# Antibody Fv variants against a CsbD-like domain-containing protein

The target was a CsbD-like domain-containing protein from Ferrovibrio.

Target sequence: MPSWDRIEGNWKQFTGKVQERWGELTNDDLDIIAGRREQLVGKIQERYGIVTDQAERQVAAWMNDLVDADSRARPKPSKH

Starting Fv, with heavy (HC) and light (LC) chains each numbered sequentially: VH: QVQLQESGPGLVKPSQTLSLTCSFSGFSLSLSEFGIGWIRQPSGKGLEWLAYILGLGSKDYNPSLKSRLTISKDTSKNQVSLKITSVTAADTAVYFCARRRRRTFDYWGQGTLVTVSS VL: DIQMTQSTSSLSASVGDRVTITCRASQRIKHGLAWYQQKPGKAVKLLIYYASRLQSGVPSRFSGSGSGTDYTLTISSLQQEDFATYFCQQTWSGTPTFGQGTKLEIK

Structure prediction before any mutation:
């Protein structure tokens, strides 16, 4: 299961997946984010006009989808 | 299958308000990744973006026209409307609505001609 | 606002030709660029997004390239159905702006 430390340390490898999920994020937004979770949440809030809680839920769901690309255990579909 | 269709008055007199409706199917604006934009094209000329609205309500307008534009959505009817106040002959164009995704317009309606004439 | 310039308003070409259409932005747009095809009587089609990614259902003879301010659309082997007007659009800012179009005509 990837962690935010792994994402931050390998940010250039994840920018394409981030932009595919949140197509309103600009390339400049990705540079500002630089792999930091709180910055990603803030840019999602800014570009989509949504509240923090909603943006946090989207990031959490996206993290679960990344686990599918990792051969480790996958989160269940139901909430845990 | 994604479809969009514009409806409008065809002919509008100068100084009146132009009202346009985009009816769409095959997707939902309740999804955070989608929006609807309006683009116009005067005869024989290029494309001019007017406004967009995202599914959760965030919206933006062409700065040069902003004071005359209002975009709104009715998610339950799968409709987005655009109003342009105080029209002149310069507002004569084909008006398109299109689905916004990834800051592009990936599906377009066929357009509706609006002529401003006295 | 970011101005998009297509310096060529029309091109003539023959079926089978390799065609290149150019687009220049008034500032760097970091691959935030899309290409559209417009034919009379038909809905506008998105061809390319993020400067080089092919939209689903678009033939592979279409490709996009460029960086910074200078971008191109290439049709590697022109087909009969490709005669149309092509527009670029910057997608760098949330405020889209379009080039004025390049009409591709049969020679």

Nothing was measured experimentally, and all structures and binding effects are computed predictions.

## 1. HC Ser32→Asp/Ser58→His

Together, HC Ser32→Asp/Ser58→His were expected to enhance affinity over the starting design, which had no reliable binding pose. HC Asp32 in CDR-H1 formed a salt bridge with target Arg21 and a hydrogen bond to target Gln58, while HC His58 in CDR-H2 rested against target Tyr48. Their contributions could not be separated, and this design became the reference.

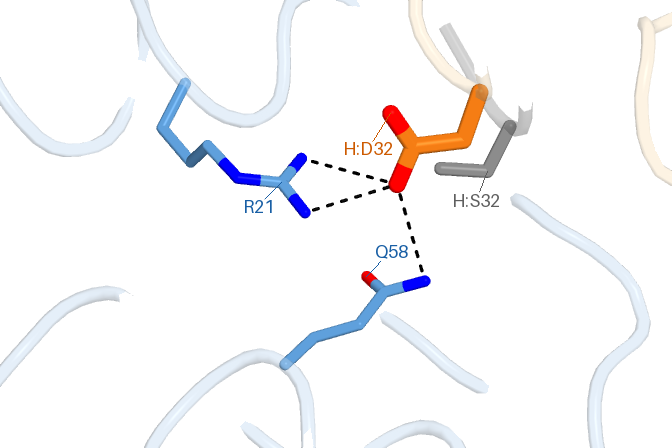
HC Ser32→Asp near target Arg21 and Gln58, with the old side chain gray, the new one orange and target residues blue. Dashes in these pictures mark polar contacts in a single prediction; the discussion ignores those that don't recur across predictions.

## 2. HC Leu54→Lys

HC Leu54→Lys, in CDR-H2, was predicted to be strongly deleterious. The leucine had nestled against target Glu24 and Tyr48, whereas the lysine design could not be placed reliably. Despite the nearby acid, the site probably suited a compact hydrophobic group better than a long, charged one.

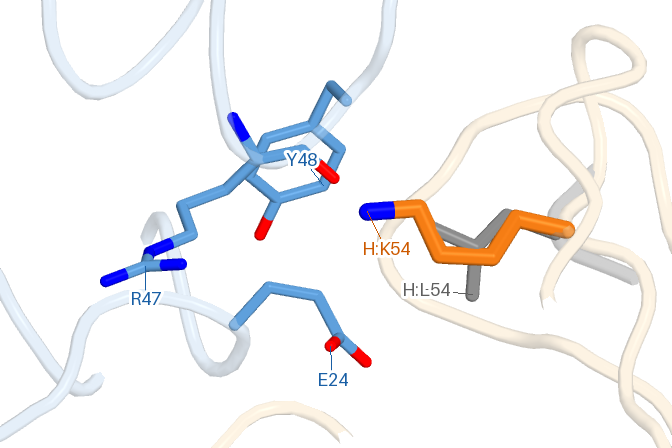
HC Leu54→Lys overlaid on the reference pose, with target Glu24, Arg47 and Tyr48.

## 3. HC Asp32→Met

The swap HC Asp32→Met was predicted to be roughly neutral and was not kept. Methionine gave up the polar bonds to target Arg21 and Gln58 and instead lay against target Tyr48 and Gln58. The added packing may have offset that loss.

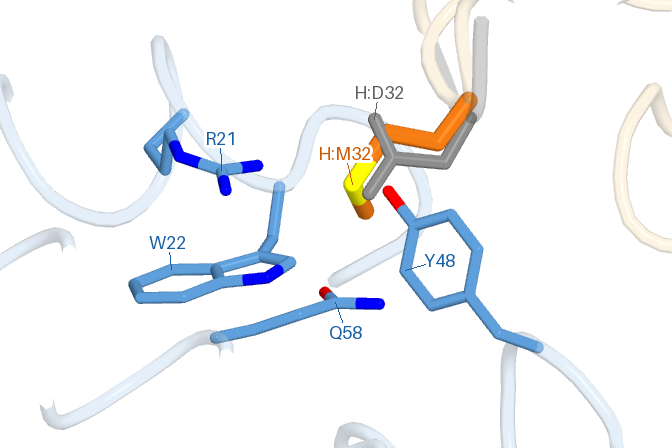
HC Asp32→Met beside target Arg21, Trp22, Tyr48 and Gln58.

## 4. HC Asp32→Met/LC His31→Gln

HC Asp32→Met/LC His31→Gln came out about level in the prediction, leaving the reference unchanged. Methionine again traded polar bonds for packing. In CDR-L1, glutamine only grazed target Asn27, as histidine had, which suggested a minor role for that position.

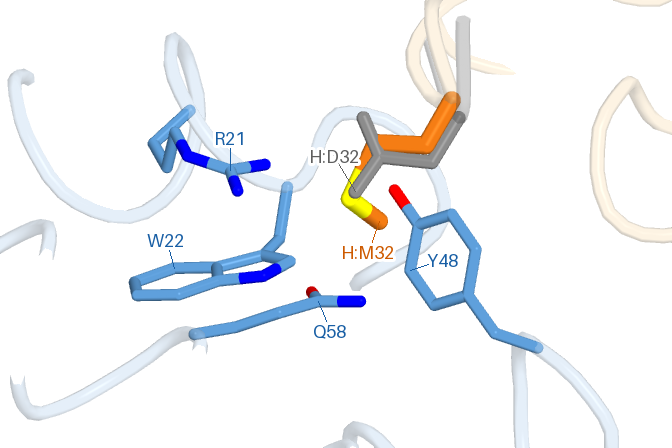
The HC Asp32→Met swap of this pair, with target Arg21, Tyr48 and Gln58.

## 5. HC Arg103→Gly

HC Arg103→Gly, in CDR-H3, was expected to reduce affinity sharply. The arginine had formed a salt bridge with target Glu24, hydrogen-bonded to its backbone and packed against both it and target Thr26, although it lay near the like charge of target Arg47. The glycine design had no dependable pose, plausibly because the loop had lost an anchor and gained flexibility.

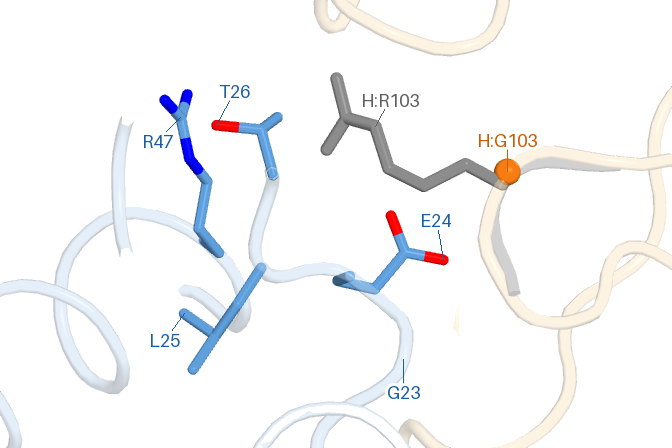
HC Arg103→Gly superimposed on the reference pose, near target Glu24, Thr26 and Arg47.

## 6. HC Leu54→Tyr

With HC Leu54→Tyr, the design was inferior by the score. Leucine's fit against target Glu24 and Tyr48 gave way to an uncertain binding mode. The larger, rigid ring may have been difficult to accommodate between those side chains.

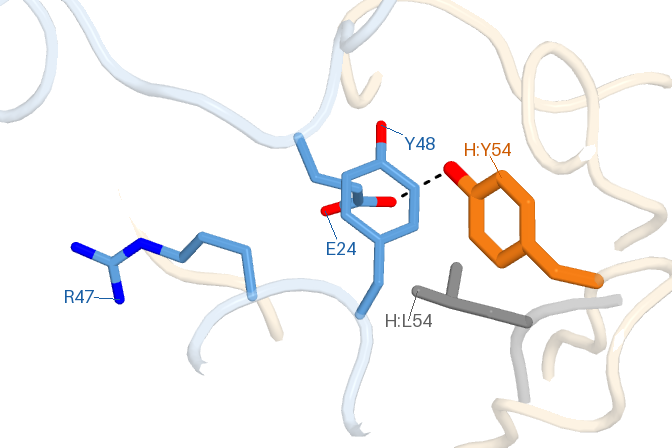
HC Leu54→Tyr among target Glu24, Arg47 and Tyr48.

## 7. HC His58→Met

The predicted effect of HC His58→Met was negative. Histidine had leaned on target Tyr48, and with methionine no trustworthy pose emerged. A flat, polar ring may have matched the tyrosine better than a flexible thioether chain did.

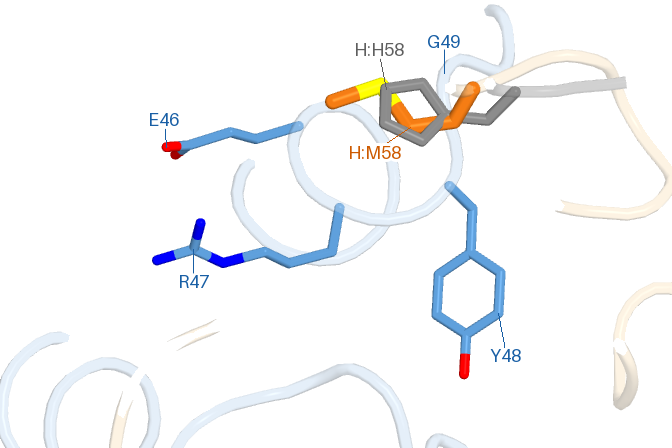
HC His58→Met alongside target Glu46, Arg47, Tyr48 and Gly49.

## 8. LC Gly94→Asp

LC Gly94→Asp, in CDR-L3, came out ahead in the prediction and was carried into the reference. Glycine had made no consistent contact, whereas aspartate formed a salt bridge with target Arg47. That charge pair probably explained the gain, and it may also have eased repulsion between target Arg47 and HC Arg103.

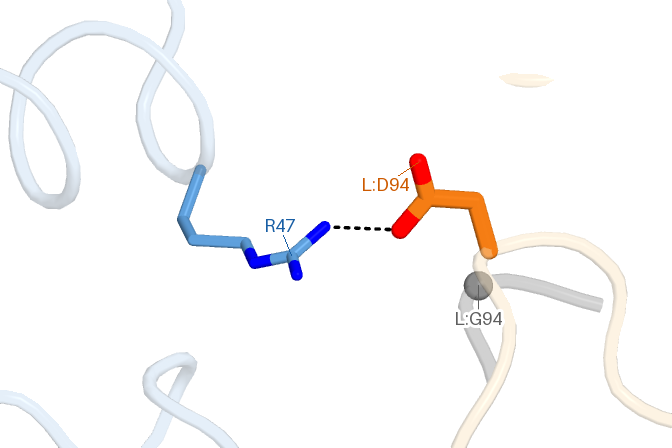
LC Gly94→Asp and target Arg47.

## 9. HC Arg100→Leu/Arg103→Gln

The CDR-H3 pair HC Arg100→Leu/Arg103→Gln fell far behind in the prediction. Both arginines had formed salt bridges with target Glu24, and without them the Fv could not be positioned with confidence. Loss of positive charge around that acid was a likely cause, though neither swap could be blamed alone.

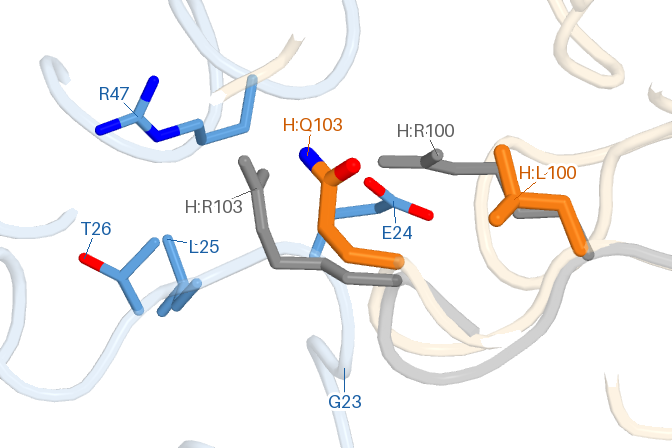
HC Arg100→Leu/Arg103→Gln laid over the reference pose, with target Glu24, Thr26 and Arg47.

## 10. HC Arg100→Tyr

For HC Arg100→Tyr, the predicted effect was strongly negative. A neutral phenol could not reproduce the salt bridge to target Glu24, and the pose became uncertain. Because HC Arg103 was still present, the result suggested that HC Arg100 mattered in its own right.

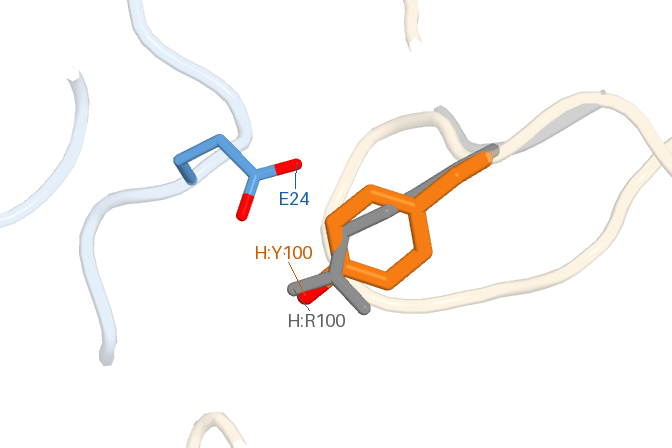
HC Arg100→Tyr placed on the reference pose beside target Glu24.

## 11. HC Leu54→Tyr

Repeated on the reference that now carried LC Asp94, HC Leu54→Tyr was far inferior by the score. Tyrosine kept leucine's packing against target Glu24 and Tyr48 and added a hydrogen bond to that glutamate, but HC Asp32 lost its salt bridge with target Arg21. The bulkier ring may have disturbed the surrounding fit by more than a hydrogen bond could repay.

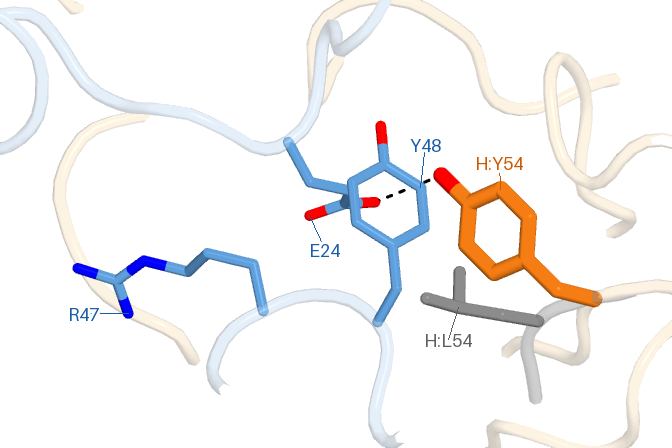
HC Leu54→Tyr with target Glu24, Arg47 and Tyr48.

## 12. HC Arg101→Gly/Arg103→Asn

HC Arg101→Gly/Arg103→Asn was expected to reduce affinity greatly. In the reference, HC Arg101 had paired with target Glu20, and HC Arg103 had engaged target Glu24 and Thr26. No convincing pose remained, consistent with CDR-H3 needing positive charge against this acidic stretch, although each swap's share was unknown.

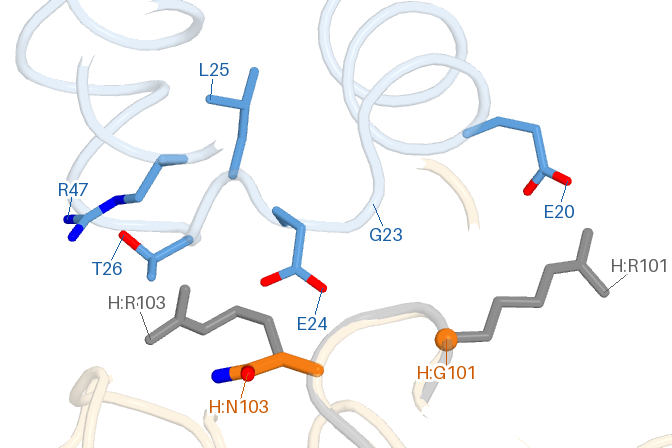
HC Arg101→Gly/Arg103→Asn overlaid on the reference pose, near target Glu20, Glu24 and Thr26.

## 13. HC Arg102→Pro

HC Arg102→Pro was predicted to be highly deleterious. The arginine had formed a salt bridge with target Glu20, and the proline design lacked a well-defined pose. Besides removing a charge, proline restricts the backbone, so it may have distorted CDR-H3 and displaced the neighboring arginines.

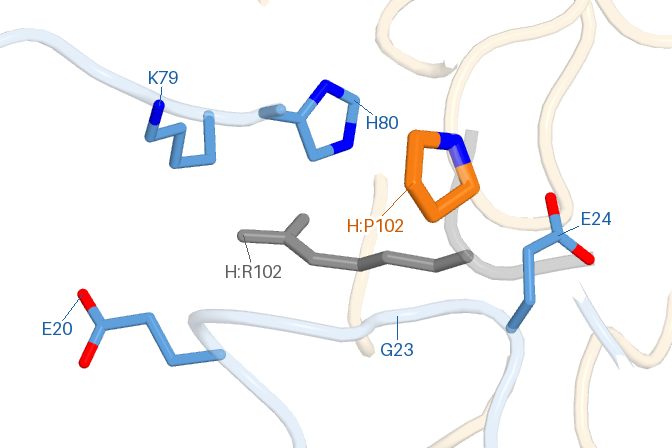
HC Arg102→Pro near target Glu20, Gly23 and Glu24.

## 14. LC Trp92→Ser

LC Trp92→Ser, in CDR-L3, was predicted to be beneficial and joined the reference. Both side chains only brushed target Thr26 and Asp28. Elsewhere, LC Lys30 in CDR-L1 lost its packing and salt bridge with target Asp28 and settled against target Asn27. These contacts did not clearly explain the gain, though removing a bulky, little-used ring may have let the loops sit more comfortably.

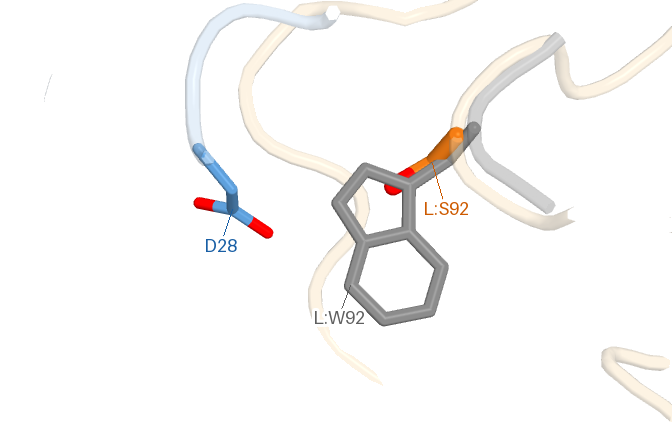
LC Trp92→Ser next to target Asp28.

## 15. HC Leu56→Ile/Arg102→Lys

The design with HC Leu56→Ile/Arg102→Lys came out behind in the prediction. In CDR-H2, isoleucine retained leucine's contact with target Ile50 and also reached target Tyr48. HC Arg102 had only skimmed target Gly23 in the current reference, whereas the lysine formed a salt bridge with target Glu20, as HC Arg101 now did too. The added contacts left the decline unexplained.

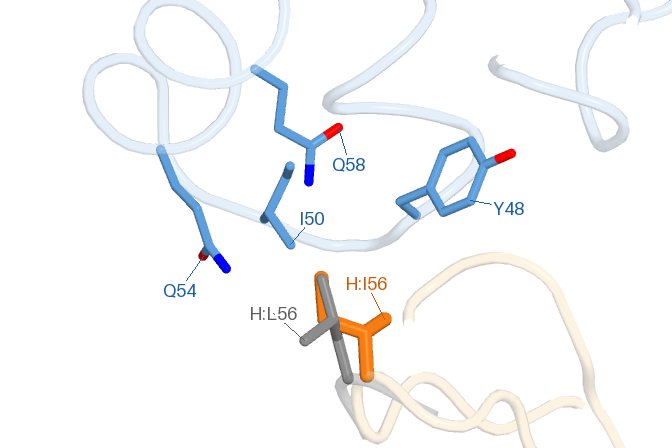
The HC Leu56→Ile swap, with target Tyr48, Ile50, Gln54 and Gln58.

## 16. HC Asp32→Tyr/Leu56→Glu

HC Asp32→Tyr/Leu56→Glu was expected to reduce affinity. Tyrosine hydrogen-bonded to target Arg21 and lay against it, replacing aspartate's salt bridge there and its bond to target Gln58. Glutamate contacted target Tyr48 and Ile50, where leucine had met only the latter. A charge on this hydrophobic patch may have been costly, but the swaps were not tested separately.

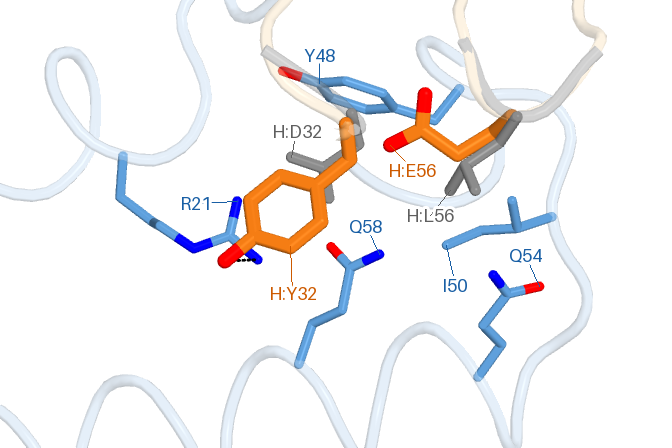
HC Asp32→Tyr/Leu56→Glu among target Arg21, Tyr48, Ile50 and Gln58.

## 17. HC Arg103→Gln/LC Asp94→Ser

HC Arg103→Gln/LC Asp94→Ser had a negative predicted effect. Glutamine preserved the packing against target Glu24 and Thr26 and bonded to the backbone of target Gly23 and Leu25, but lost arginine's polar bonds to target Glu24. Serine scarcely reached target Arg47, aspartate's salt-bridge partner.

Elsewhere, HC Arg100 gained packing with target Glu24 and LC Lys30 with target Asp31, while LC Ser92 hydrogen-bonded to target Asp28. These additions apparently did not make up for the missing charge pairs.

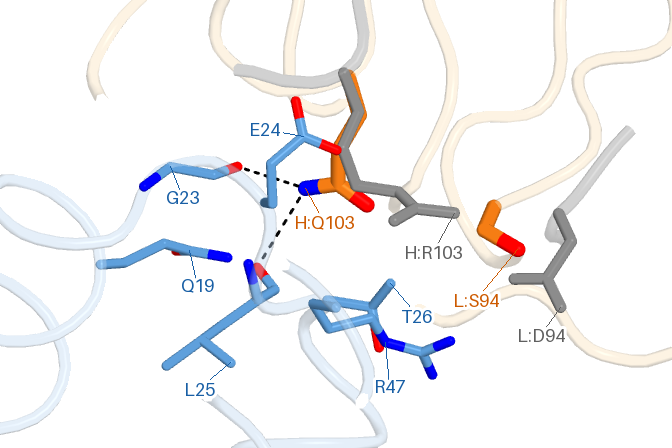
HC Arg103→Gln/LC Asp94→Ser with target Gly23, Glu24, Leu25, Thr26 and Arg47.

## 18. HC Gly55→Asn/Arg103→Gln

By the score, HC Gly55→Asn/Arg103→Gln was far inferior. Glutamine again bonded to the backbone of target Gly23 and Leu25 while forfeiting the salt bridge to target Glu24. Neither residue at HC position 55, in CDR-H2, made a lasting contact. LC Lys30 gained packing with target Asp31, and HC Asp32 lost its hydrogen bond to target Gln58. Both the missing charge and a change in loop shape on replacing glycine could have contributed.

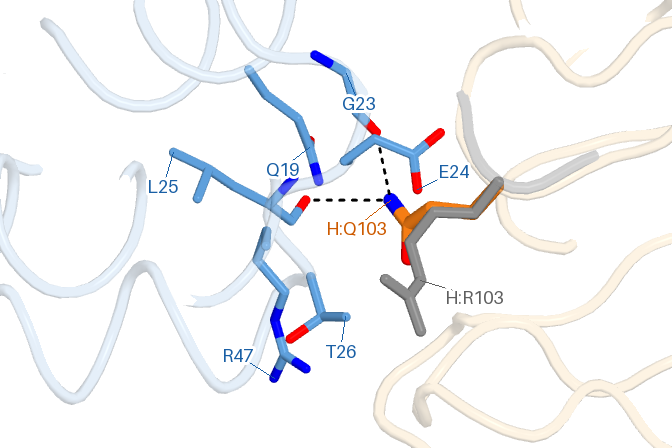
The HC Arg103→Gln swap beside target Gly23, Glu24, Leu25 and Thr26.

## Final design and target preferences

Design 14 was the best overall, carrying HC Ser32→Asp/Ser58→His and LC Trp92→Ser/Gly94→Asp. It came out far ahead of the start in the prediction, and its interface was modelled with moderate confidence.

Final sequence: VH: QVQLQESGPGLVKPSQTLSLTCSFSGFSLSLDEFGIGWIRQPSGKGLEWLAYILGLGHKDYNPSLKSRLTISKDTSKNQVSLKITSVTAADTAVYFCARRRRRTFDYWGQGTLVTVSS VL: DIQMTQSTSSLSASVGDRVTITCRASQRIKHGLAWYQQKPGKAVKLLIYYASRLQSGVPSRFSGSGSGTDYTLTISSLQQEDFATYFCQQTSSDTPTFGQGTKLEIK

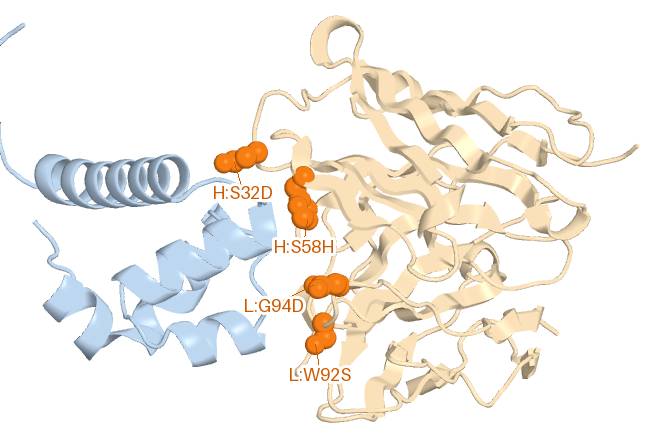
The final complex, with the target pale blue, the binder pale orange and side chains that differ from the start as orange spheres.

The predictions favored matched charges, above all arginines at HC positions 100 and 103 facing target Glu24. An acid at LC position 94 suited target Arg47. HC Asp32 paired with target Arg21, although methionine served about equally well through packing. In the final model, LC Lys30 also engaged target Asn27 and Asp31, and LC Tyr50 rested on target Gln19, but neither was varied.

Around target Tyr48 and Ile50, the favored CDR-H2 combined HC Leu54, Leu56 and His58, offering medium-sized hydrophobic groups and a flat ring. At LC position 92, which made little contact, a small serine was preferred to tryptophan.

The predictions argued against replacing the CDR-H3 arginines with neutral residues or putting proline at HC position 102. They also disfavored lysine or tyrosine at HC position 54 and methionine at HC position 58. Extra contacts alone did not ensure higher predicted affinity, particularly when a salt bridge was lost in exchange.